# A nanobody against the addiction module toxin RelE

The target is the addiction module toxin RelE from Spirochaetales.

Target sequence: MRIFKTKRFTKLSDKAGITDTDLITAAEEVNRGEYEADLGGGVFKKRVARVGAGKSGGYRVILFFRQDERLIFSYVFAKSNRGNIDDAELRAFRATAKGDLEYTEDQMNAFVKKGLYKELGA

Starting nanobody, numbered sequentially along the chain: QVQLVESGGALVQPGGSLRLSCAASGFTSTNALLRWYRQAPGKEREWVAGMSIKSGGRSYEDSVKGRFTISRDDARNTVYLQMNSLKPEDTAVYYCNVWGKGDYWGQGTQVTVSS

Structure prediction before any mutation:
Amino acid sequence: MRIFKTKRFTKLSDKAGITDTDLITAAEEVNRGEYEADLGGGVFKKRVARVGAGKSGGYRVILFFRQDERLIFSYVFAKSNRGNIDDAELRAFRATAKGDLEYTEDQMNAFVKKGLYKELGA
Amino acid sequence: QVQLVESGGALVQPGGSLRLSCAASGFTSTNALLRWYRQAPGKEREWVAGMSIKSGGRSYEDSVKGRFTISRDDARNTVYLQMNSLKPEDTAVYYCNVWGKGDYWGQGTQVTVSS
């Protein structure tokens, strides 16, 4: 499975102190069927532990996923800052996921070369 | 050709139990998610439960956790949804889905929870 993060997600995850190792672990868990919610259209919500021991509540990541093929981290929020994404945001994520999950491997390689995505574990 | 046929939907009293079945044909086990969705009248279809074929990992929507169980019988090529402690809010058409390289849906089975 190839794992990516968007340019926006990279900015947000860096601010949150979420490492690439944390993201790879989360992606492997999702690929095993371990996630918080399947939001439809290839959009999933996954819990990621916060940096710092003993804190309750953590981060939620929005990701686009096709089993054993592709996972793209798209958005992250702290549960303490917002409880969930809204319906309009979800519809927008579903529309984006349709494109992102249907690109060819050559298209994804070009997007990484252009800096639109960063590939993890490569 | 993949075909999915759901069965087991019925009228049941609140607090009751049902087991839904999804018989799959033309499907060979690979890397896919087995999923149950439901759709109440006038609402969008919503995810209920999912299971990875490869790992057997399972996930549930929050309102059904502890009440519903997804499982698979490899010998029968059948996916199940065991529904316990049913509530009127669980009334919907339930759909079986296989999602991976393809996206295959059954025709649905009606579950009605009413006194």

All structures are computed models, and the binding outcomes drawn from them are predictions rather than measurements.

## Trial 1: G102N

The likely effect of G102N is that predicted binding gets neither stronger nor weaker. This CDR3 position makes no lasting contact with the target as either glycine or asparagine. The starting nanobody remains the working design.

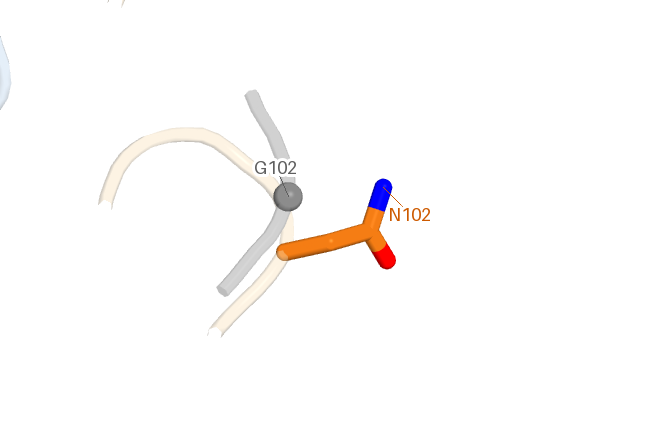
Binder mutation G102N, with no target residue near enough to draw; close-ups show old side chains in gray, new ones in orange and target residues in blue. Throughout, dashed lines are the polar contacts of just the one model drawn; the discussion ignores those that don't recur across predictions.

## Trial 2: S52L and S55D

With S52L and S55D, the binder is predicted to bind far less tightly. In the working design's CDR2, S52 grazes target N31, R32, G33 and Q67, while S55 rests against target R32 and hydrogen-bonds to its backbone. The variant has no reliable pose. Added bulk or charge may be responsible, and both mutations are dropped.

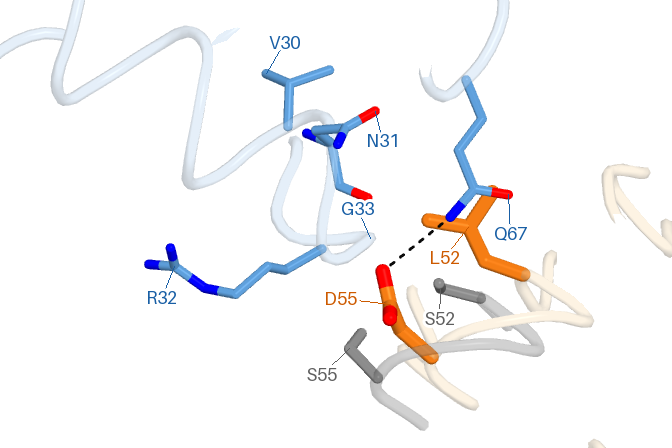
Binder mutations S52L and S55D beside target V30, N31, R32, G33 and Q67.

## Trial 3: S59E

Variant S59E shows a large loss in predicted affinity. Binder S59, in CDR2, lies against target Y35 and hydrogen-bonds to the backbone of target G33 and Y35. Glutamate is probably too long to reproduce these bonds, and no dependable pose emerges. Serine stays.

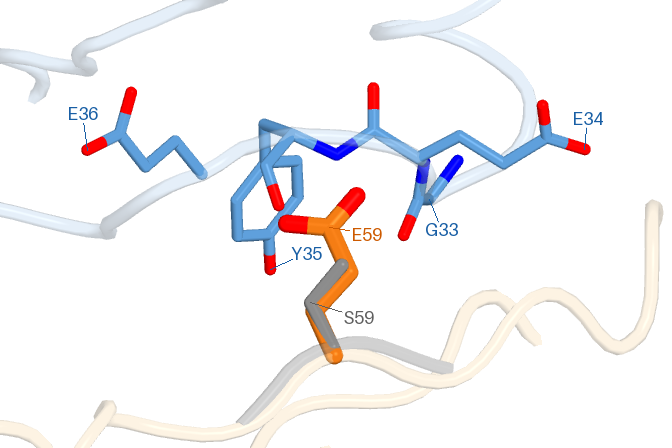
Binder mutation S59E, overlaid on the earlier pose, beside target G33, E34, Y35 and E36.

## Trial 4: S59L and W99Y

The likely effect of S59L with W99Y is much weaker predicted binding. Leucine lacks the hydroxyl of binder S59, while tyrosine shrinks the CDR3 ring that covers target G42, F44, F65 and R66. The model cannot place the variant with confidence. The previous trial casts suspicion on position 59, but neither mutation is isolated here, and neither is kept.

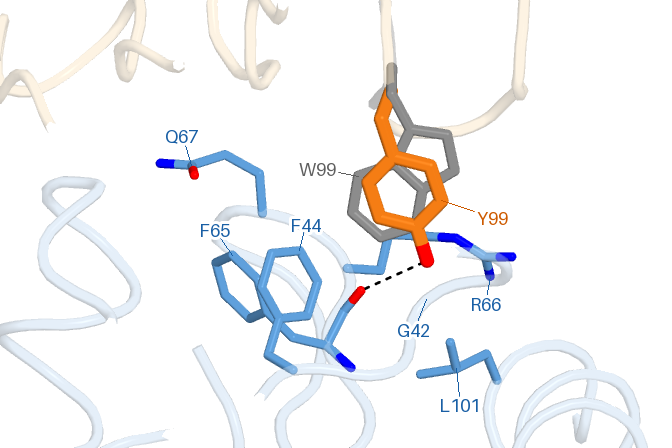
Binder mutation W99Y beside target G42, F44, F65, R66, Q67 and L101.

## Trial 5: G50V and K101H

With G50V and K101H, the binder is expected to bind far less tightly. Binder G50 in CDR2 only brushes target Y35, as K101 in CDR3 does target E69. Valine might crowd the interface, or the lost positive charge might matter, but the variant's uncertain pose settles neither possibility. Both are discarded.

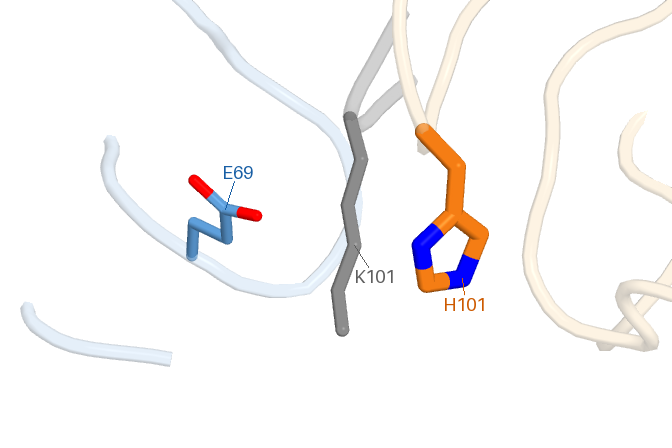
Binder mutation K101H, overlaid on the earlier pose, beside target E69.

## Trial 6: S55G

Variant S55G shows a gain in predicted affinity. The binder gives up serine's packing and hydrogen bond with target R32, leaving only a slight contact, so the contacts do not explain the gain. Glycine may let CDR2 adopt a more comfortable backbone conformation. S55G enters the working design.

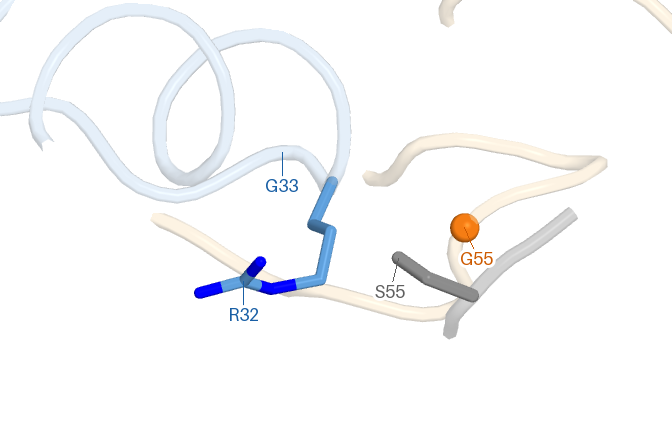
Binder mutation S55G beside target R32 and G33.

## Trial 7: K54H and R58Y

The likely effect of K54H with R58Y is that predicted binding gets much weaker. These CDR2 mutations remove binder K54's salt bridge to target D68 and replace R58, which just reaches target G33. No convincing pose results, and the loss cannot be assigned to either mutation. The working design is unchanged.

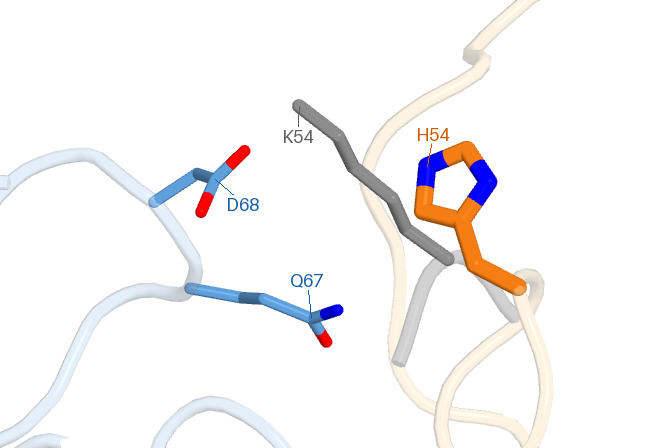
Binder mutation K54H, overlaid on the earlier pose, beside target Q67 and D68.

## Trial 8: R35Y

With R35Y, the modeled binder holds the target far less tightly. Binder R35, in CDR1, forms a salt bridge with D38 on a target strand. Neutral tyrosine cannot supply that charge pairing, which plausibly explains why the variant finds no reliable pose. Arginine is retained.

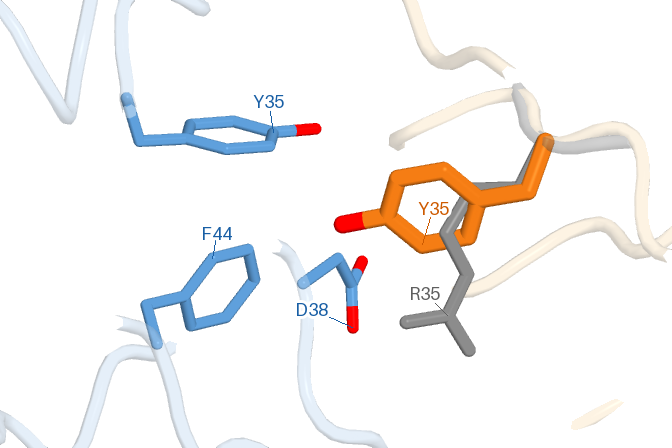
Binder mutation R35Y, overlaid on the earlier pose, beside target Y35, D38 and F44.

## Trial 9: N31W

Variant N31W shows a large loss in computed affinity. This CDR1 position packs against target D68 both before and after, so the contacts offer no clear cause. A large aromatic ring may suit this acidic loop less well than a small amide. The mutation is set aside.

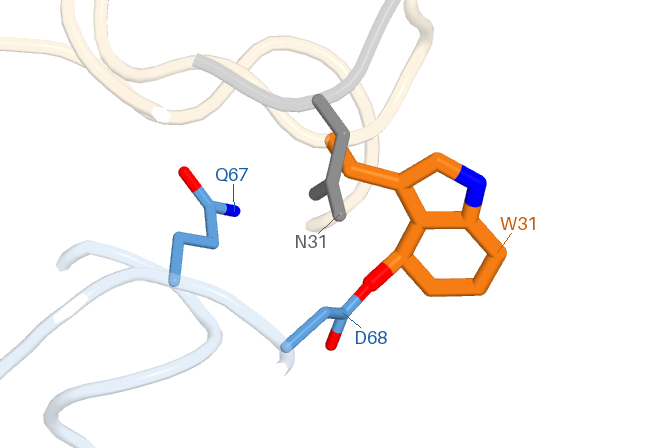
Binder mutation N31W beside target Q67 and D68.

## Trial 10: R58Q

The likely effect of R58Q is much weaker predicted binding. Both side chains merely skim target G33, which does not account for the loss. Binder R58 may offer longer-range attraction to an acidic stretch that includes target E34 and E36, an idea also consistent with trial 7. Arginine stays.

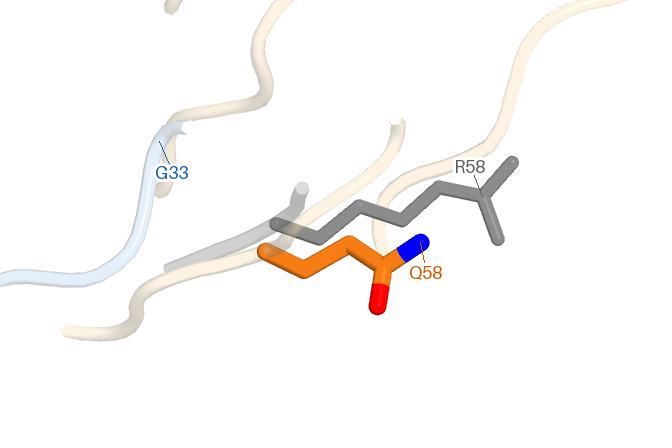
Binder mutation R58Q beside target G33.

## Trial 11: S59R

With S59R, the binder is predicted to bind far less tightly. Arginine replaces the small hydroxyl-bearing residue that bonds to the backbone of target G33 and Y35, and the pose becomes uncertain. Acidic, hydrophobic and basic replacements have all accompanied large losses here, suggesting that size and hydrogen-bond geometry matter more than charge. S59 is kept.

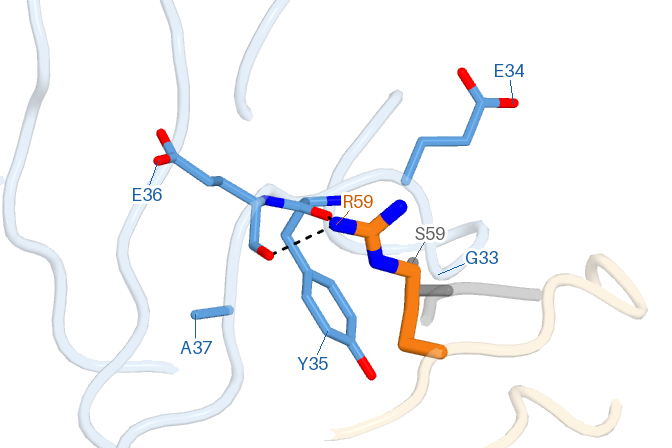
Binder mutation S59R beside target G33, E34, Y35, E36 and A37.

## Trial 12: S52D

Variant S52D shows a large loss in predicted affinity. In the working design, binder S52 now packs against target R32 and hydrogen-bonds to target Q67. Aspartate might seem a natural partner for that arginine, yet it yields no trustworthy pose. Together with trial 2, this suggests little room for a larger side chain. S52D is dropped.

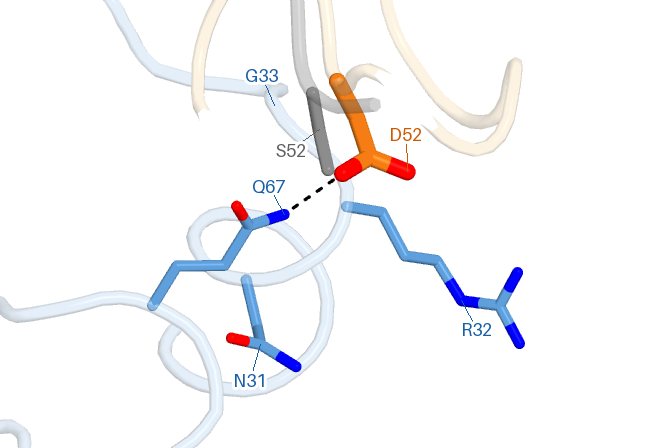
Binder mutation S52D beside target N31, R32, G33 and Q67.

## Trial 13: W99Y

The likely effect of W99Y alone is that predicted binding gets stronger. Tryptophan spreads over target G42, F44, F65 and R66. Tyrosine keeps the packing on F44 and adds a hydrogen bond to the F65 backbone, while binder N31 gains one to target D68. A ring with a hydroxyl seems to suit this hydrophobic patch with an accessible backbone. The result points to S59L as the problem in trial 4, although S55G has since been added. W99Y joins the working design.

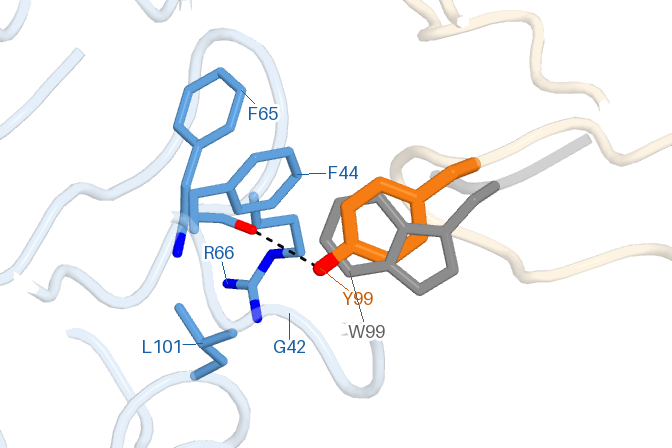
Binder mutation W99Y beside target G42, F44, F65, R66 and L101.

## Trial 14: A32G and S52A

With A32G and S52A, the binder is expected to bind more tightly. Binder position 32, in CDR1, goes from grazing target Q67 to hydrogen-bonding with it through the backbone. At binder position 52, alanine gives up serine's hydrogen bonds to target Q67 and the target N31 backbone, and its packing on target R32 dwindles to a light touch.

Meanwhile, binder N31 trades its bond to target D68 for one to the Q67 backbone and packs against that residue. The backbone of binder K54 also bonds to target Q67. The smaller side chains may let both loops settle around this glutamine, though neither mutation can be credited alone. Both are carried forward.

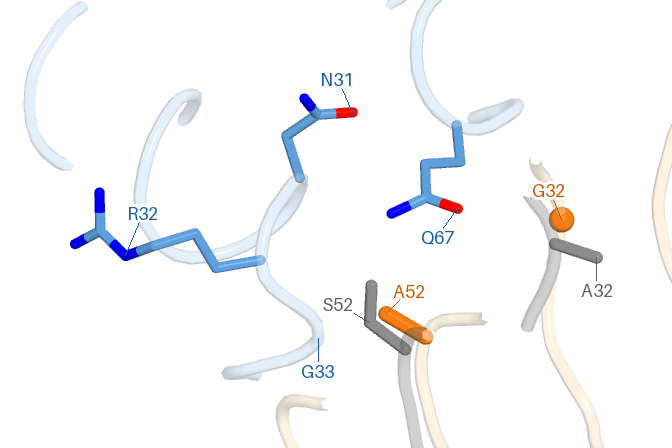
Binder mutations S52A and A32G beside target N31, R32, G33 and Q67.

## Trial 15: K54N and G102N

Variant K54N with G102N shows a gain in predicted affinity. Binder position 54 keeps its backbone bond to target Q67 and exchanges its packing and salt bridge with target D68 for a hydrogen bond. Binder N31 no longer packs on target Q67, and position 102 still has no lasting contact.

G102N was neutral in an earlier background, so K54N is the likelier contributor, perhaps because a short amide is cheaper to immobilize than a flexible lysine. The salt bridge appears dispensable. Both mutations enter the working design.

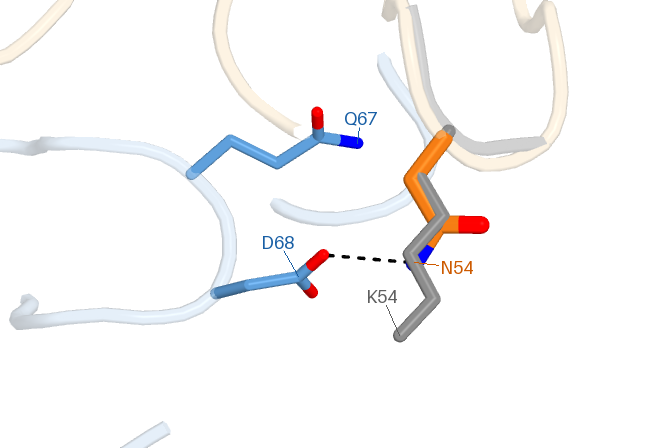
Binder mutation K54N beside target Q67 and D68.

## Trial 16: L33T and I53H

The likely effect of L33T with I53H is much weaker predicted binding. Binder L33, in CDR1, packs against target Y35, F44 and F65, whereas threonine instead hydrogen-bonds to target Q67. Position 53, in CDR2, only grazes that glutamine with either side chain.

Binder A52 gains packing on target R32, but binder N31 loses its bonds to target Q67 and E69, and binder G32 loses its bond to Q67. Withdrawing leucine from the aromatic cluster probably unsettles CDR1, though I53H may contribute. Neither is kept.

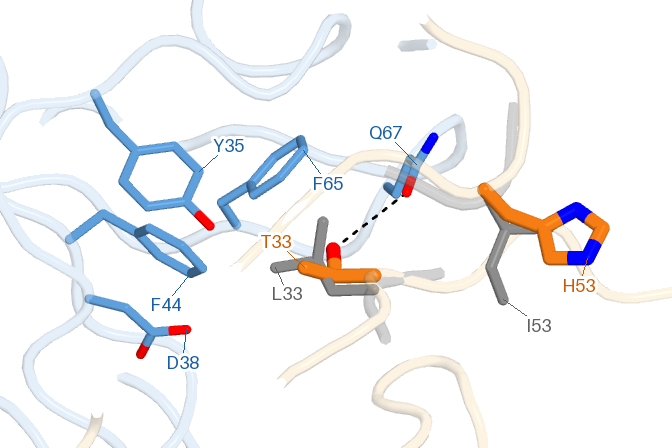
Binder mutations L33T and I53H beside target Y35, D38, F44, F65 and Q67.

## The resulting design

The best design is that of trial 15, carrying A32G, S52A, K54N, S55G, W99Y and G102N. It has a confidently modeled interface and is predicted to bind far better than the starting nanobody.

Final sequence: QVQLVESGGALVQPGGSLRLSCAASGFTSTNGLLRWYRQAPGKEREWVAGMAINGGGRSYEDSVKGRFTISRDDARNTVYLQMNSLKPEDTAVYYCNVYGKNDYWGQGTQVTVSS

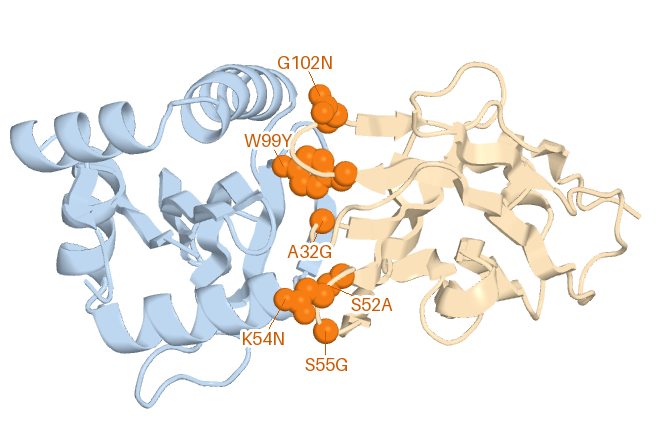
The final complex, with the target in pale blue, the binder in pale orange and side chains that differ from the start as orange spheres.

## What this target wants from a binder

The predictions favor hydrophobic cover for the target's aromatic residues. Binder L33 meets target Y35, F44 and F65, and framework W47 lies over target Y35, A37 and D38. At binder position 99, tyrosine is preferred, packing on target G42, F44 and F65 while bonding to the F65 backbone.

Polar anchors surround this patch. Binder R35 pairs with target D38, supported by a hydrogen bond from framework Y37. Binder S59 and G57 bond to the target backbone between R32 and Y35. Target R66 through E69 are met by the amides of binder N31 and N54 and the backbones of binder G32, N54 and G100.

The models favor small residues at binder positions 32, 52 and 55, and arginine at 58 despite its slight contact. They argue against bulk at binder positions 31, 52 and 59, against losing the charge at 35 and, more tentatively, against a polar residue at 33.